The target is an AsnC family protein from Pseudomonadota, possibly just one domain of it, and the binder is a minibinder of 63 residues. All structures and binding effects described here are predicted by computer, and none has been measured.

Target sequence: MRALEESGAIKGYRAQLDPAALSLEFSAIVFVTLREGDRSAVEAFETAVAEVPNVIQAQRLFGDPDYILHVVVRDLAAFQRIYDARLSSLPGVQRLTSTLVMKSVVEDRTLPL

Starting design: HGGLSEEERRRHREAFREFLRRFARYLERRMRRLAREGDSPETRREYAYARRLYLQARELLAQ

Here is the predicted structure of the unmutated complex.
């Protein structure tokens, strides 16, 4: 009975898995504003944030906010815990603004060079 | 000085709770919108995910 598969009459079915149902981790974006922008404050913050394992990416921005952090956690309660324990205590933080990633539309695209 | 003052800790906690409230409101609107779009496997999955996140946010806000 492999003739139907070999003929192409049965197109292989791609399961469109619900990203929410398969997500084992939450992706959060946290914007950081520092109280001071001098070299000492920047260095202290960058050294400290590099030691937070849940922060998988941290980028310094031109302007305000000063940084964008990509934080990966298992669920919302875990996000609150890392926020309270690690993010809000990073040196020099004035303000944190958070949101969650609902969907990744484009990931890891290689640019044509 | 490496430590945060108690006022700063409270301010950050309040900012996080404000985020939770906004997120819960967004999810509530999203659930209502999905309920209007009809009953499909995709709509059911998206609704279930929004509901799960909504309940998580509500639980944290209740603490």
């Amino acid at each position: 009975m492999r003739a139907l598969e070999e003929s192409g009459a049965i197109k292989g079915y791609r399961a469109q898995l619900d990203p929410a149902a398969l997500s084992l981790e939450f992706s959060a974006i946290v914007f950081v504003t520092l109280r001071e922008g001098d070299r000492s404050a920047v260095e202290a913050f960058e050294t400290a944030v590099a030691e937070v394992p849940n922060v998988i990416q941290a980028q310094r921005l031109f302007g305000d906010p000063d940084y964008i952090l990509h934080v990966v956690v298992r669920d919302l309660a875990a996000f609150q815990r890392i926020y309270d324990a690690r993010l809000s205590s990073l040196p020099g933080v004035q303000r944190l603004t958070s949101t969650l990633v609902m969907k990744s539309v484009v990931e890891d695209r290689t640019l044509p060079l | 000085h490496g430590g945060l003052s108690e006022e700063e800790r409270r301010r950050h906690r309040e900012a996080f709770r404000e985020f939770l409230r906004r997120f819960a409101r967004y999810l509530e609107r999203r659930m209502r919108r999905l309920a209007r779009e009809g009953d499909s496997p995709e709509t059911r999955r998206e609704y279930a995910y929004a509901r799960r996140l909504y309940l998580q946010a509500r639980e944290l806000l209740a603490q």

The binder has two helices. Along the first, its F16, F19, L20 and F23 cover a largely hydrophobic patch that runs from a target helix (L76, F79, Q80, Y83) to a target strand (S98, T99, L100). From the second, L53 meets the target's F26, while Q56 and L60 sit against the target's L76. Near the binder's N-terminus, E8 forms a salt bridge with the target's R35.

Round 1. What does R11->K do in the binder's first helix?

Result: Predicted binding is about the same. Arginine hydrogen-bonds to the backbone of the target's Q94 but lies near the target's R35, another positive charge. Lysine keeps the bond and avoids that close approach, with no evident benefit. The starting design remains the running best.

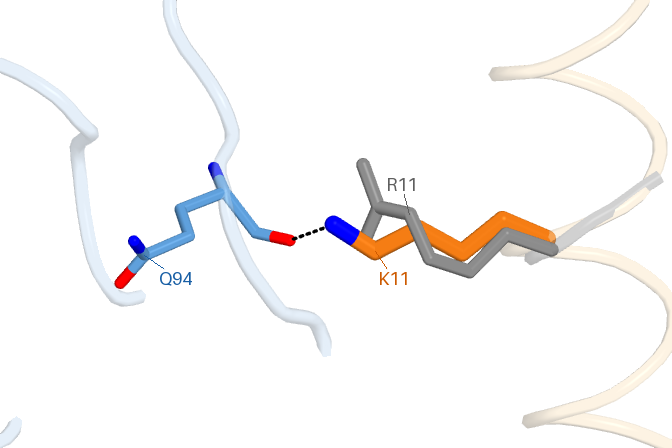
R11->K beside the target's Q94, with the old side chain in gray, the new one in orange and target residues in blue. Each close-up shows one of several predicted models, with close polar atoms joined by dashes; a bond that most other predictions lack is treated as absent in the text.

Round 2. How does the first helix respond to F16->Q?

Result: The predicted effect is strongly negative, and the change is dropped. Phenylalanine lies against the target's F79, Q80 and Y83, and with glutamine the binder has no reliable placement. The likely loss is a broad, flat ring that suits those aromatic neighbours.

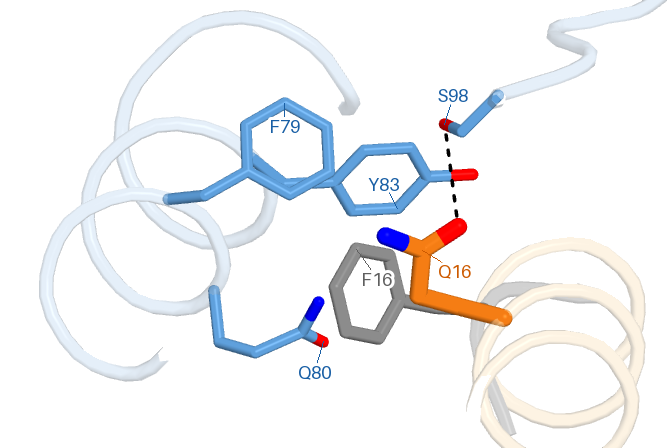
F16->Q with the target's F79, Q80, Y83 and S98.

Round 3. What happens with R30->L, further along that helix?

Result: Predicted affinity hardly moves, so R30 stays. Both side chains rest on the target's M102, which suggests that a stretch of hydrocarbon is enough here. Elsewhere, the binder's Y49 gains contact with the target's F26, and the binder's F23 loses contact with the target's L76.

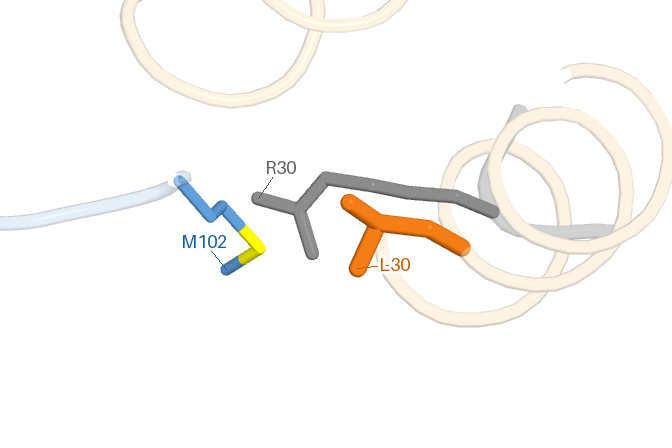
R30->L next to the target's M102.

Round 4. What comes of Y49->R in the second helix?

Result: The change is predicted to be tolerated, but it is not kept. Tyrosine only grazes the target's F26, whereas arginine hydrogen-bonds to the backbone of the target's M102. The binder's F19 also reaches the target's L100. These added contacts bring no clear gain.

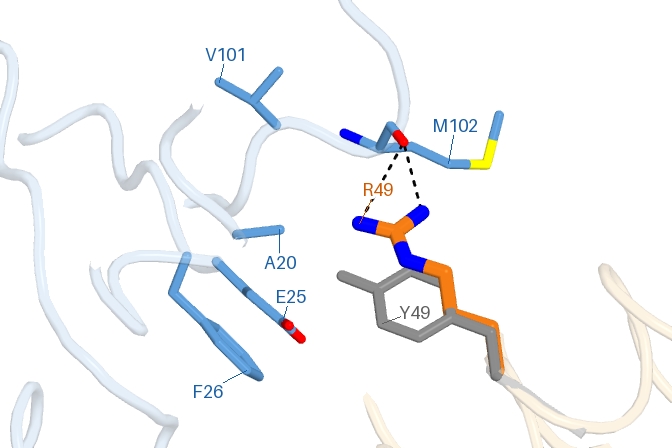
Y49->R among the target's A20, E25, F26, V101 and M102.

Round 5. How does R45->S, also in the second helix, fare?

Result: The predicted effect is neutral, and the running best stands. Neither the long, charged arginine nor the small serine holds a lasting contact with the target, so the interface probably has little to gain or lose.

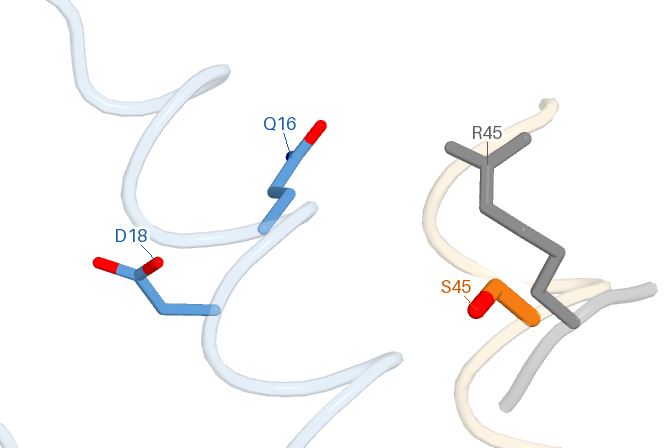
R45->S with the target's Q16 and D18.

Round 6. What follows from L20->F in the first helix?

Result: The modelled interface deteriorates sharply, and L20 is retained. Leucine nestles against the target's L76, while the phenylalanine variant cannot be placed with confidence. Both residues are hydrophobic, so shape is the likely problem: a larger, rigid ring may not fit the space.

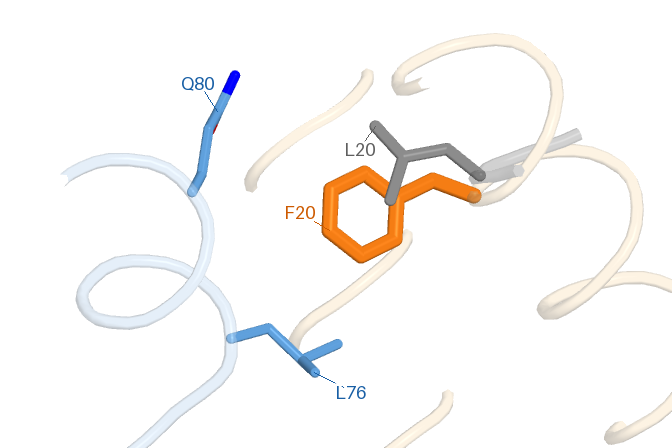
L20->F near the target's L76 and Q80.

Round 7. What does F16->V do to the first helix's fit?

Result: Predicted binding is far weaker, so the change is discarded. No dependable arrangement of the complex emerges. Valine is nonpolar, but it is probably too short to span the target's F79, Q80 and Y83 as the ring does.

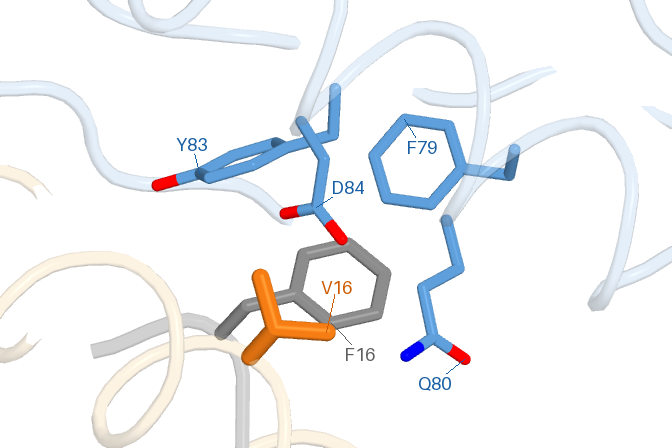
F16->V with the target's F79, Q80, Y83 and D84.

Round 8. What is the effect of E46->D in the second helix?

Result: Predicted affinity is essentially unchanged, and E46 stays. The side chain gets shorter and keeps its negative charge, and neither version engages the target steadily. The binder's F19 again picks up the target's L100, without a noticeable payoff.

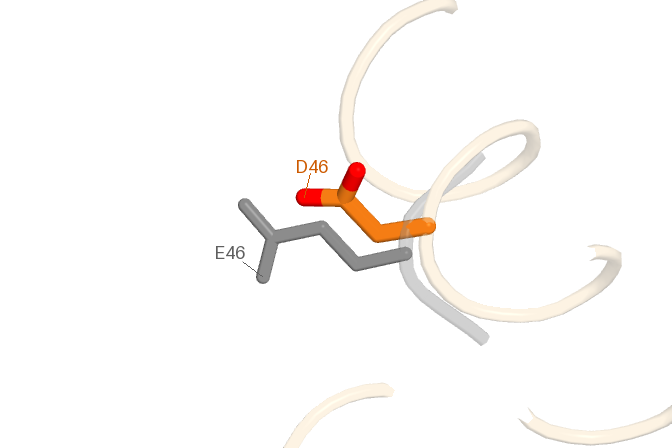
E46->D, with no target residue close enough to be drawn.

Round 9. How does F19->N play out in the first helix?

Result: Predicted affinity is lower, and the change is set aside. Phenylalanine bridges the target's helix and strand by touching F79, S98 and T99, whereas the small, polar asparagine merely brushes S98.

The binder also shifts. Its L4 moves from the target's S89 to S88, its R13 meets the target's D84, and its H12 gains the target's L96 while losing a backbone hydrogen bond with the target's Y83. The new contacts apparently cannot make up for the missing ring.

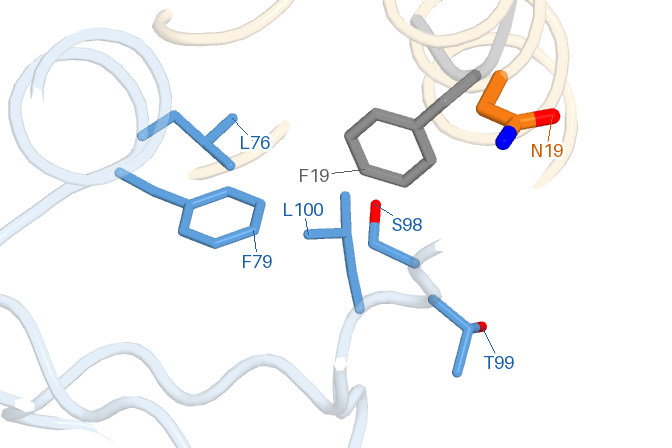
F19->N among the target's L76, F79, S98, T99 and L100.

Round 10. What about F16->I in the first helix?

Result: This change is predicted to be very damaging and is not kept. Once the ring is gone from the target's F79, Q80 and Y83, the binder's position is again uncertain. Glutamine, valine and isoleucine all fare badly here, which suggests that the site needs an aromatic ring's size and flat shape as well as hydrophobicity.

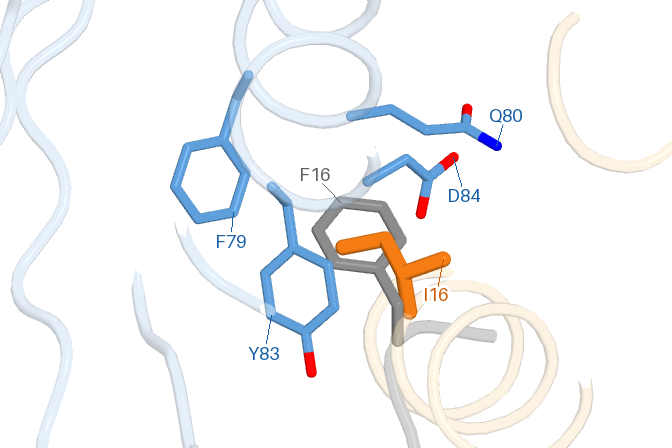
F16->I with the target's F79, Q80, Y83 and D84.

Round 11. Where does R11->N, early in the first helix, leave the design?

Result: Predicted binding holds level, and R11 remains. Asparagine gives up both the hydrogen bond to the target's Q94 and the proximity to the target's R35, while the binder's F19 gains the target's L100. Together with the lysine result, this suggests that position 11 contributes little overall.

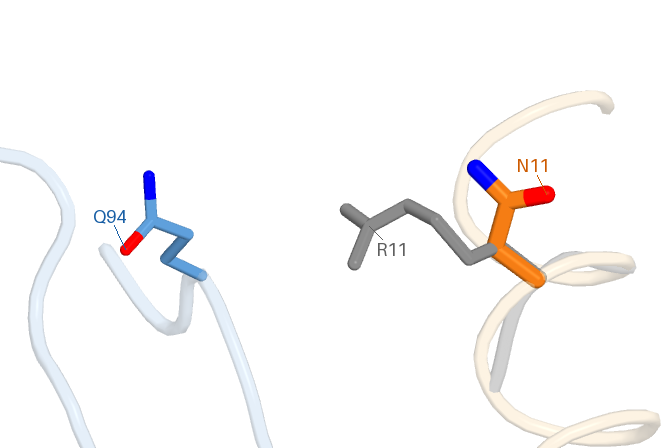
R11->N beside the target's Q94.

Round 12. What does the first helix make of F19->V?

Result: Predicted binding is much weaker, so F19 stays. The valine variant yields no trustworthy placement. Like asparagine, valine is probably too small to cover the target's F79, S98 and T99. The contacts do not explain why it does worse than the polar residue.

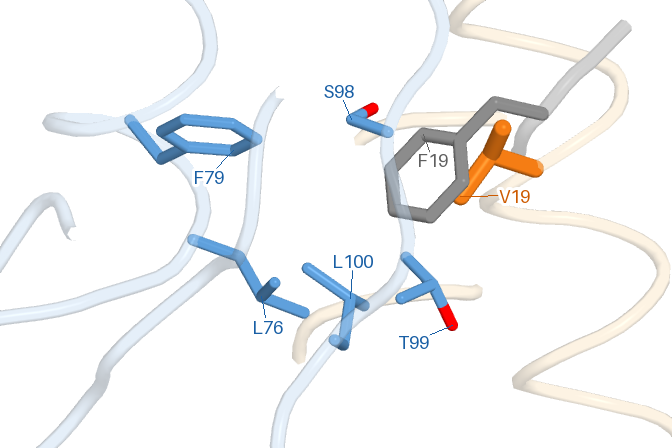
F19->V among the target's L76, F79, S98, T99 and L100.

Round 13. How does Y49->H work out in the second helix?

Result: The modelled interface is about as good as before, and the starting design is still the running best. Histidine loses tyrosine's faint touch on the target's F26 and finds no steady replacement. Tyrosine, arginine and histidine perform alike, so this edge position seems permissive.

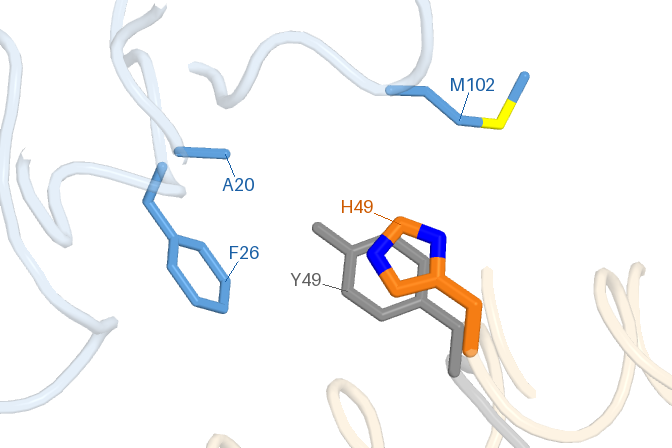
Y49->H near the target's A20, F26 and M102.

Round 14. What happens with F23->I in the first helix?

Result: Predicted binding is stronger, and this design becomes the running best. Phenylalanine touches the target's L76 and L100, while isoleucine keeps only L76. Its neighbours gain, however: the binder's F19 now reaches the target's L76, and the binder's R22 hydrogen-bonds to the backbone of the target's S98. The smaller side chain may let the helix settle more snugly.

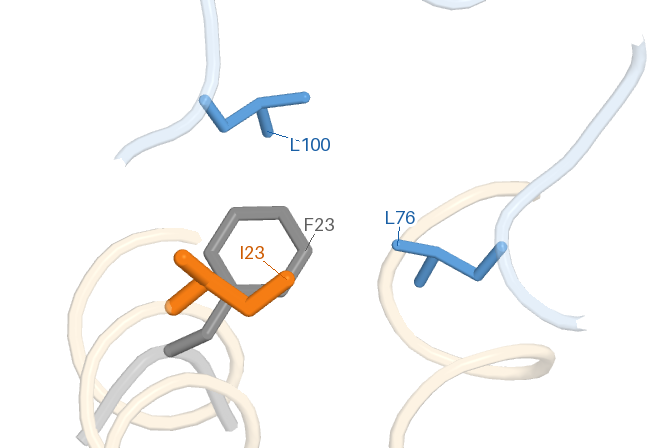
F23->I with the target's L76 and L100.

Round 15. With I23 in place, what does S40->G do in the loop between the binder's helices?

Result: The predicted effect is negligible, and S40 is retained. Neither serine nor the more flexible glycine stays in contact with the target. The binder's R11 loses its hydrogen bond to the target's Q94, another sign that this bond matters little.

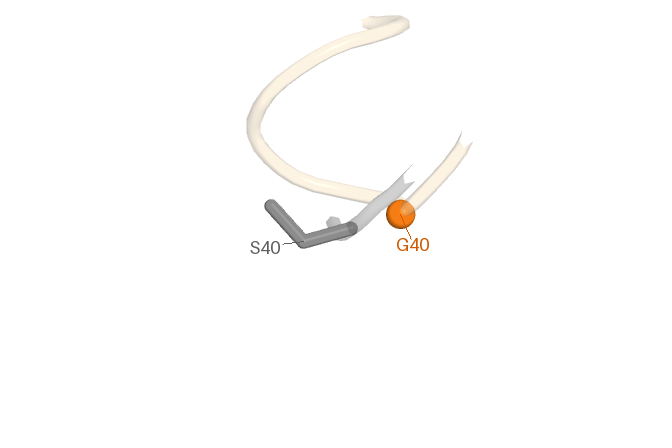
S40->G, with no target residue near enough to be shown.

Round 16. What does L27->F do in the first helix of the I23 design?

Result: The modelled interface improves, and the change joins the running best. Leucine has no steady contact with the target, but phenylalanine lies against the target's L100 and M102. Its longer reach probably lets it bury these hydrophobic side chains, including the one that position 23 no longer touches. The binder's F19 loses its contact with the target's L76, yet the net predicted effect is positive.

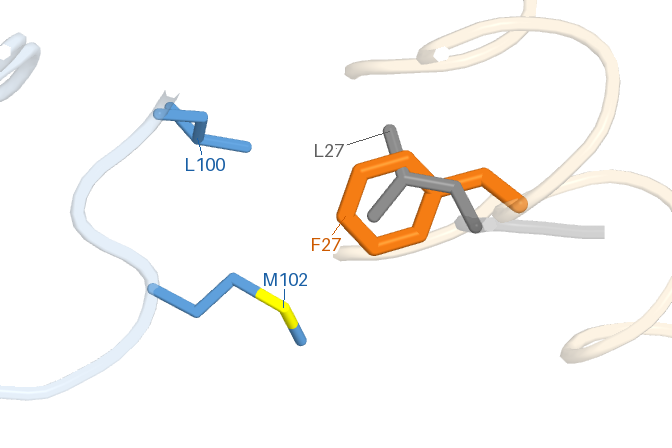
L27->F with the target's L100 and M102.

The best design overall carries F23->I and L27->F. Its predicted binding is far stronger than the starting design's, and its interface is modelled with confidence.

Final design: HGGLSEEERRRHREAFREFLRRIARYFERRMRRLAREGDSPETRREYAYARRLYLQARELLAQ

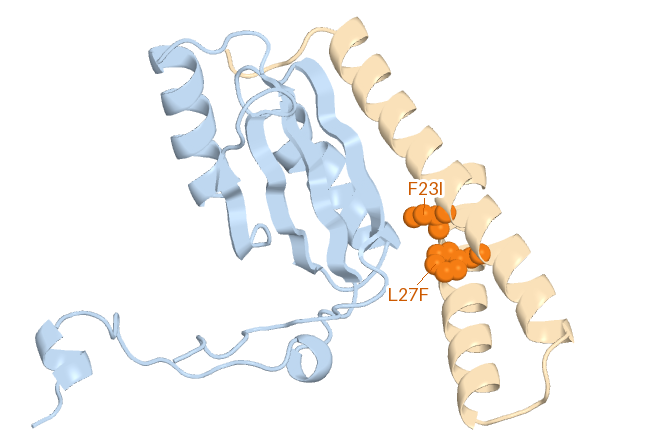
The whole final complex, with the target in pale blue, the binder in pale orange and the side chains that differ from the start as orange spheres.

So what does this target want? The predictions favor a closely fitted hydrophobic face on the binder's first helix. They favor phenylalanine at position 16, against the target's F79, Q80 and Y83, and at position 19, across the target's F79 and S98 to L100. Beside the target's L76 they prefer aliphatic side chains, with leucine at 20 and isoleucine at 23. With I23 present, they favor a ring at 27 that reaches the target's L100 and M102.

The binder's E8, H12, Y26, L53, Q56 and L60 also touch the target in the final model, but they were never varied, so their preferences are unknown. The changes tried at binder positions 11, 30, 40, 45, 46 and 49 make little predicted difference, even when they add a hydrogen bond or separate like charges. What the predictions advise against is a smaller, nonaromatic side chain at 16 or 19, whether polar or hydrophobic, and a bulky ring at 20.